Substitutions in a minibinder against an acyl carrier protein

The target was an acyl carrier protein from Actinomycetes.

Target sequence: MERTGIIEHIRRSLTVALDREVTGLRETTALYEELGLDSAGTLELLLVLEDTLGFEVDPEELETEVFRTAGSLADYVAGHLVTTVDAGATA

Starting binder: SPRRRRIIKEAYIKAEKEVNELLERLEKGLLSEEEILEIIKEKVRKISNEKGIIAARIYFLMVKIMFMLIMN

Backbone model:
């Protein structure tokens, strides 16, 4: 999955987690300060990402940097995606 | 989903109580951070036995997120 695809997926997942439309998401968008994400919303966001992207978050590996911005969350997500059959341009 | 939100809300209430109690003991010098982690892991295990692995995992994630937000 390309980075722009990951960011768009995060935007859609934020819409579910916040129960409101999220538009204009940038990599620099601060999840807590700009979008008002709280701890319950953060958990729902993670669970939505797990369900839709098929990876499992390890609570012991979570760090504050993961949720600083949409870009930092995209970095975390990219690190967890398994693409064993990904042919790149054919996705 | 309404079911997931109920599970998250229950986890939030339980985790908030536990985090506040653990932070009080940490501030008083009654617990180390290592001891706090072991207490959390034991509670995760108890929840797993009583309510299942999914509920336990949700609780663990919530507690971890709360510590991240409060301590930073």
């Amino acid at each position: 999955m390309e980075r722009t695809g990951i960011i768009e997926h995060i935007r859609r997942s934020l819409t579910v987690a916040l129960d409101r439309e999220v538009t204009g998401l940038r990599e620099t968008t601060a999840l807590y300060e700009e979008l008002g994400l709280d701890s319950a919303g953060t958990l729902e966001l993670l669970l939505v990402l797990e369900d839709t992207l098929g990876f499992e978050v390890d609570p012991e590996e979570l760090e504050t940097e993961v949720f600083r911005t949409a870009g930092s969350l995209a970095d975390y997500v990219a690190g967890h995606l398994v693409t064993t059959v990904d042919a790149g341009a054919t996705a | 989903s309404p079911r997931r939100r109920r599970i998250i809300k229950e986890a939030y209430i339980k985790a908030e109580k536990e985090v506040n109690e653990l932070l009080e003991r940490l501030e008083k010098g009654l617990l180390s951070e290592e001891e706090i982690l072991e207490i959390i892991k034991e509670k995760v295990r108890k929840i797993s036995n009583e309510k299942g692995i999914i509920a336990a995992r949700i609780y663990f994630l919530m507690v971890k997120i709360m510590f991240m937000l409060i301590m930073n």

All structures and binding effects here were computed, not observed in experiments.

The first mutant was I65V, in the binder's third helix, where isoleucine rested against the target's S39, T42 and L43. With this substitution, the complex was predicted to form far less readily, so the starting design stayed. Valine kept S39 and T42 but lost L43, and some contacts shifted elsewhere. Being one carbon shorter, it probably left this hydrophobic patch underfilled.

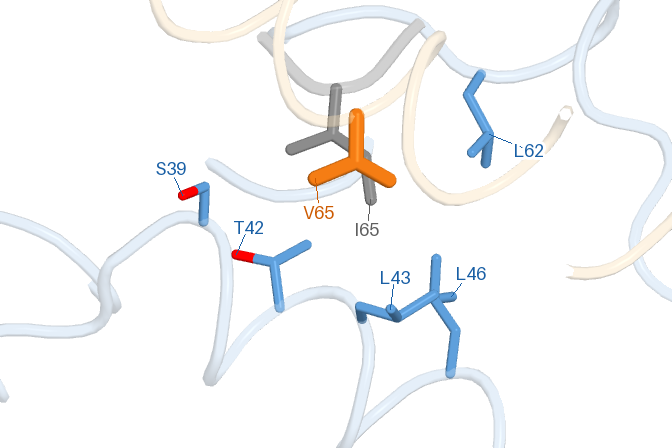
I65V near target S39, T42 and L43, with the old side chain gray, the new one orange and target residues blue. Here and below, any dashes link polar atoms that lie close in one sampled model; the description keeps to bonds found in a majority of the models.

Next came M68L and L69M in helix 3. M68 touched target L62, E63 and F67, and L69 touched target Y32 and S39. Predicted binding improved, and both were carried forward. L68 kept the same partners, while M69 added target D38. Leucine's lower flexibility or methionine's longer reach may have helped, but the pair did not separate these effects.

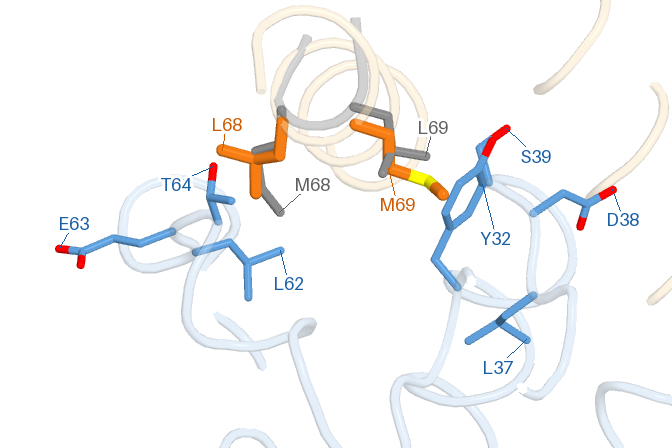
M68L and L69M near target Y32, D38, S39, L62 and E63.

R5K changed a helix 1 arginine that hydrogen-bonded to the target's V16 backbone and formed a salt bridge with its E44. In a word, the prediction was better, and K5 was kept. Lysine gave up the backbone bond, lay against E44 and paired with both target D19 and E44, which may have suited this acidic patch.

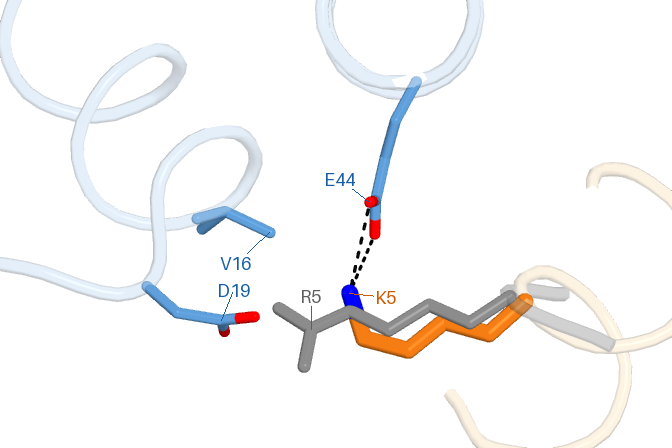
R5K beside target V16, D19 and E44.

I58Y, Y59F and K64V came together in helix 3. I58 grazed target L43, Y59 had no lasting contact, and K64 lay against target P59 and L62, hydrogen-bonding to their backbones. Predicted binding strength grew, making this the best design so far. Y58 reached target L47, F59 stayed off the interface, and V64 kept the packing without the hydrogen bonds. Added nonpolar contact, or no longer partly burying a charge, could explain the gain, though no single substitution could be credited.

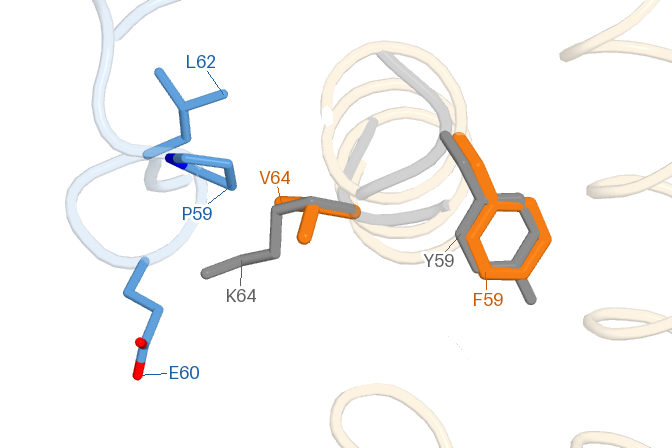
K64V and Y59F with target P59, E60 and L62.

Another mutant combined L37V in helix 2 with L61F and L68E in helix 3. Binder L37 brushed target E60, L61 sat on target L43, V57 and P59, and L68 on target L62, E63 and F67. The set was predicted to be highly detrimental to binding and was dropped. The binder docked differently, with F61 on target T42, L62, E63 and F67, E68 on target T64, and V37 out of contact. A bulky ring and a new charge on largely nonpolar surfaces plausibly upset the original fit.

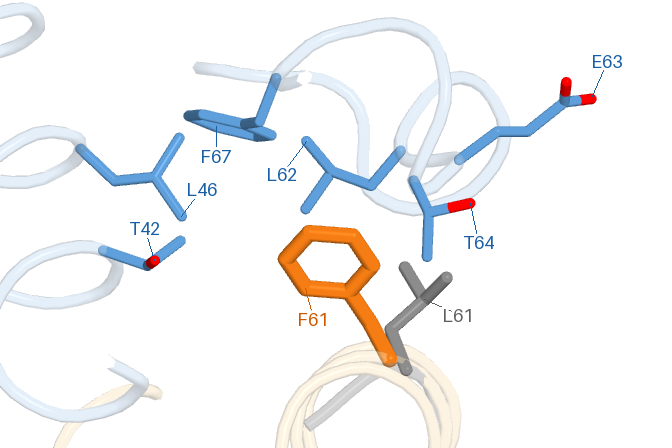
L61F, with the old binder laid onto the new pose, near target T42, L62, E63 and F67.

M62E replaced a helix 3 methionine that covered target S39, A40 and L43. The complex was expected to form about as readily, and M62 stayed. Glutamate lost A40 and L43 but still touched S39 and hydrogen-bonded to it, perhaps making up for the lost packing.

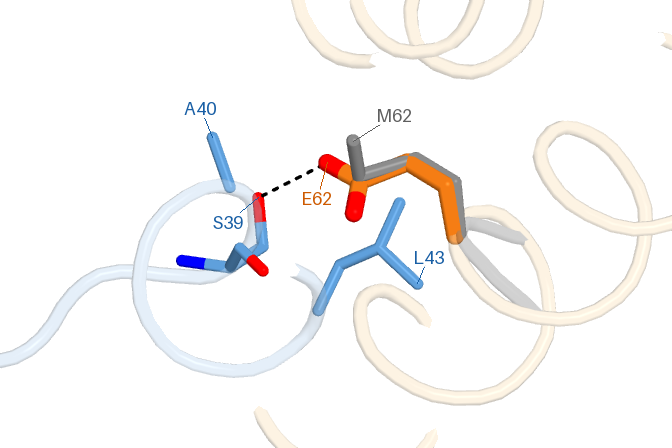
M62E beside target S39, A40 and L43.

K5L and V64W altered the lysine paired with target E44 and the valine on target P59 and L62. Modelled binding deteriorated, and neither was kept. W64 hydrogen-bonded to the backbones of both those residues and added target E60, but L5 hardly reached E44, and binder R57, F60 and L61 each lost a contact. The missing salt bridge, crowding by tryptophan, or both could have been responsible.

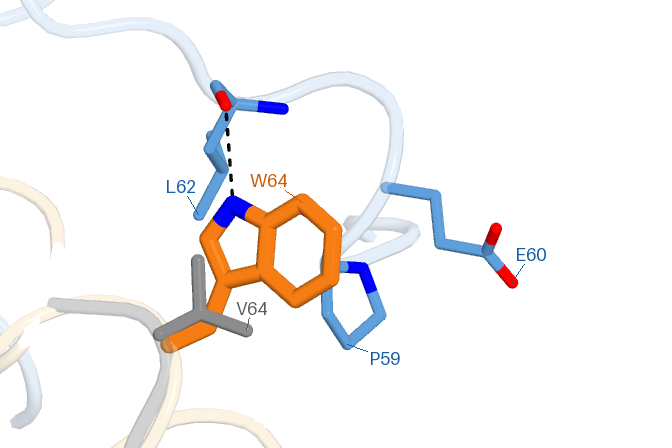
V64W beside target P59, E60 and L62.

R4T, M66S and M69I followed. R4, in helix 1, lay on target L47 and paired with target D51. In helix 3, M66 skimmed target S39, and M69 touched target Y32, D38 and S39. I would sum up the prediction as much worse, and the mutant was discarded. T4 lost both partners, S66 still only skimmed S39, and I69 lost D38. Losing arginine's reach and charge seemed the likeliest cause.

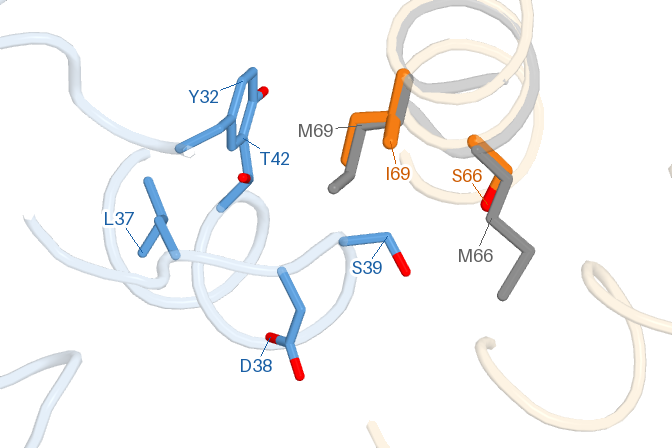
M69I and M66S near target Y32, D38 and S39.

S48A changed a helix 2 serine with no stable target contact. Predicted binding strength held about level, so serine stayed. Alanine made no contact either, which probably explained the result, although binder R57 stopped packing against target E56.

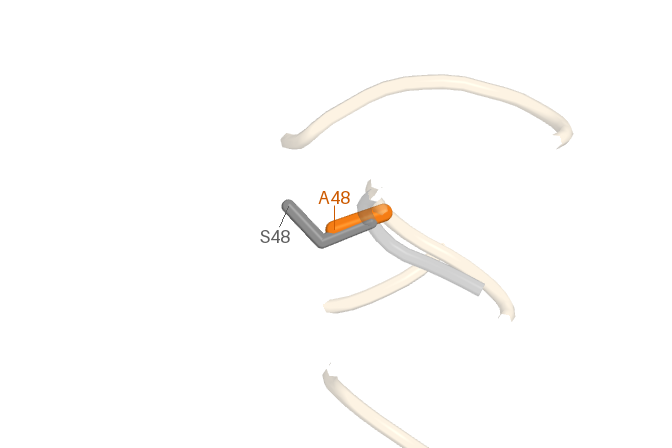
S48A, with no target residue close enough to draw.

K5H, I65L and N72E changed the partner of target E44, the isoleucine on target S39, T42 and L43, and the binder's terminal residue, which grazed target T64. Relative to the best design so far, they were computed to be detrimental and were not kept. H5 lost the salt bridge, L65 traded S39 for target L46 and F67, and E72 only brushed target Y32 and T64. Mostly uncharged histidine was a plausible culprit, as was another acid near an acidic target.

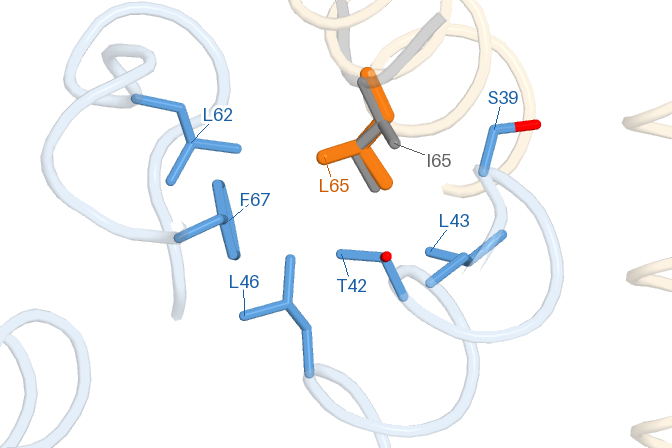
I65L among target S39, T42, L43, L46 and F67.

M69I was then tried alone, at the methionine touching target Y32, D38 and S39. The complex was predicted to form about as readily, and M69 remained. Isoleucine kept Y32 and S39, suggesting that the D38 contact mattered little and that the earlier triple mutant suffered mainly from R4T or M66S.

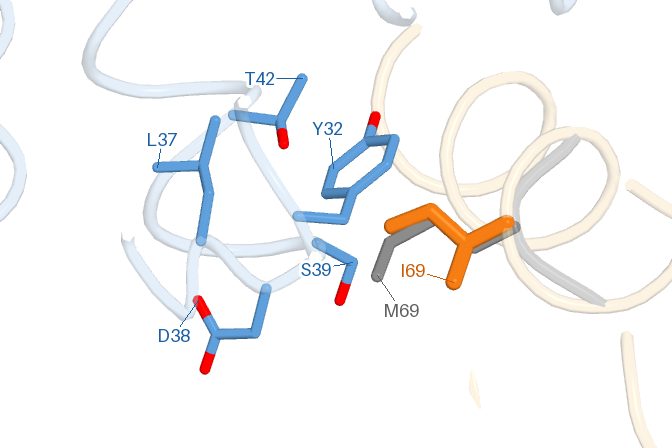
M69I near target Y32, D38 and S39.

R4Q replaced only the arginine on target L47 and D51. Predicted binding deteriorated, so R4 stayed. Glutamine scarcely reached L47 and could not form the salt bridge, which argued that a long, positive side chain mattered here.

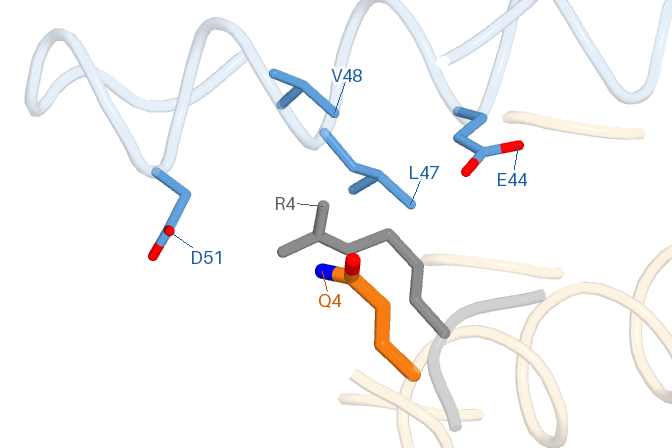
R4Q near target L47 and D51.

K5R and F60N changed the lysine on target E44 and a helix 3 phenylalanine on target P59 and E60. In a word, the prediction was neutral, and neither was adopted. R5 paired with E44 and regained the bond to the target's V16 backbone. N60 kept only P59, and binder K41 lost its salt bridge to target E60. Given the earlier gain from R5K, the contacts did not explain this tie.

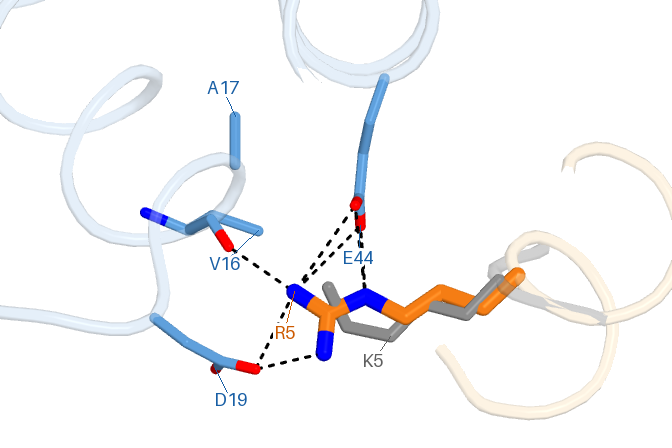
K5R beside target V16, D19 and E44.

I40V and Y58I changed a helix 2 residue off the interface and the tyrosine on target L47. Computed binding strength stayed about the same, and the best design so far stood. V40 made no contact and I58 only grazed target L43, hinting that tyrosine was not the main source of the gain when it was introduced.

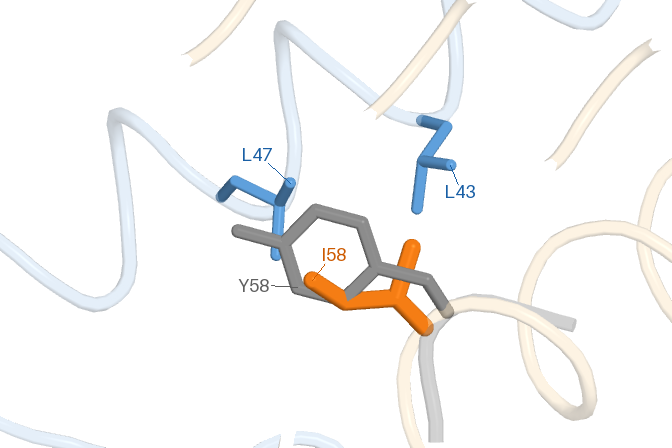
Y58I beside target L43 and L47.

S1M, R57K and L61Y came next. The N-terminal S1 brushed target E44. R57, in helix 3, formed salt bridges with target E50 and E56 and hydrogen-bonded to the target's V57 backbone, while L61 sat on target L43, V57 and P59. The combination was predicted to be detrimental and was dropped. M1 made no contact and K57 kept only E50, while Y61 spread onto target L47 and hydrogen-bonded to E50 and the V57 backbone. Those additions apparently did not make up for losing arginine's network, or the ring itself fitted poorly.

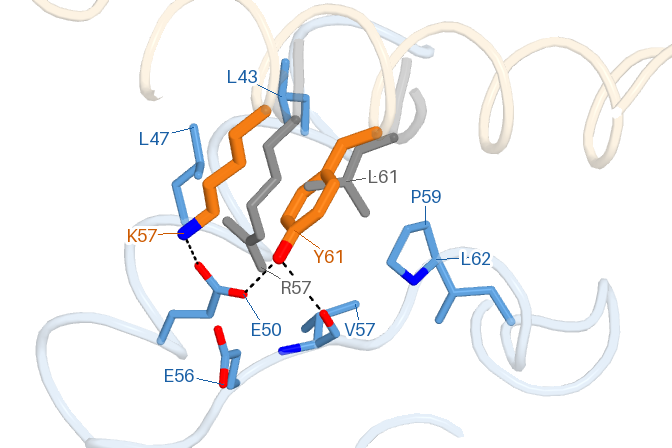
L61Y and R57K near target L43, L47, E50, E56 and V57.

F60A, V64F and L68I ran along helix 3. F60 touched target P59 and E60, V64 target P59 and L62, and L68 target L62, E63 and F67. Modelled binding deteriorated, and none was retained. A60 hardly reached P59, F64 swapped L62 for E60, and I68 added target T64. Poorer coverage around the target's P59 and L62 may have been the cause.

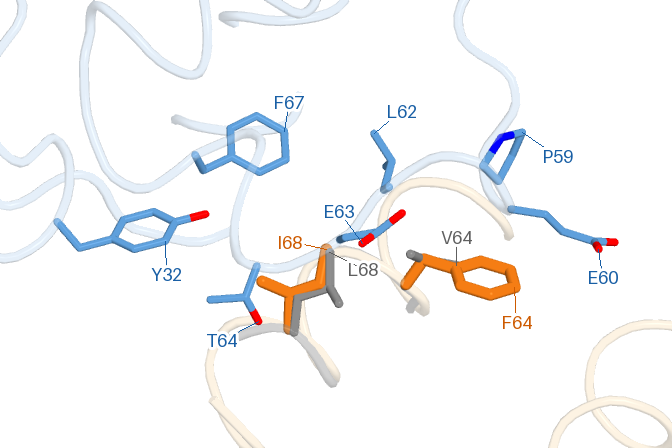
L68I and V64F near target P59, E60, L62, T64 and F67.

I8V, R57F and Y58E changed the helix 1 isoleucine on target A40, L43, E44 and L47, the arginine on target E50, E56 and V57, and the tyrosine on target L47. Predicted binding deteriorated sharply, and the mutant was discarded. The binder could not be placed reliably, so there were no contacts to interpret. Removing a positive charge and adding a negative one opposite an acidic surface probably contributed.

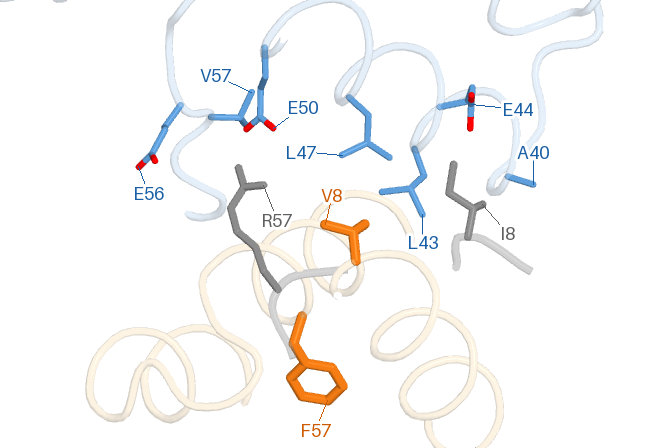
R57F and I8V with target A40, L43, L47, E50 and E56.

The best design overall carried R5K, I58Y, Y59F, K64V, M68L and L69M. It was predicted to bind far better than the start, with a confidently modelled interface.

Final binder: SPRRKRIIKEAYIKAEKEVNELLERLEKGLLSEEEILEIIKEKVRKISNEKGIIAARYFFLMVVIMFLMIMN

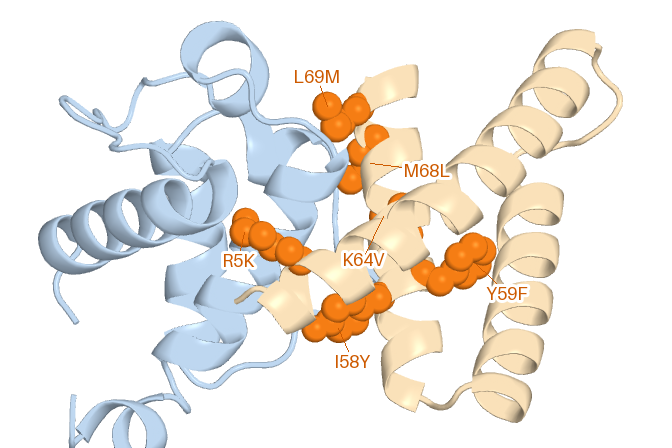
The final complex, with the target pale blue, the binder pale orange and side chains that differ from the start as orange spheres.

The predictions favored a nonpolar binder face bordered by positive charges. Binder I8, L61 and I65 covered the patch around target L43, while V64 and L68 followed the target's P59 to F67 stretch. Medium-sized aliphatic side chains suited these sites, although only position 65 was tested alone. At the edges, the predictions favored arginine at binder position 4 for target D51 and, on evidence from combined substitutions, arginine at 57 for target E50 and E56 and a positive residue at 5 for target E44. Lysine beat arginine there when compared directly.

Binder positions 48, 58, 62 and 69 appeared more tolerant. The changes to avoid, by these predictions, were shortening I65 and stripping the positive charges from the rim. Mutants with aromatic rings at 61 or 64, or glutamate at 58 or 68, also fared worse, though always alongside other substitutions.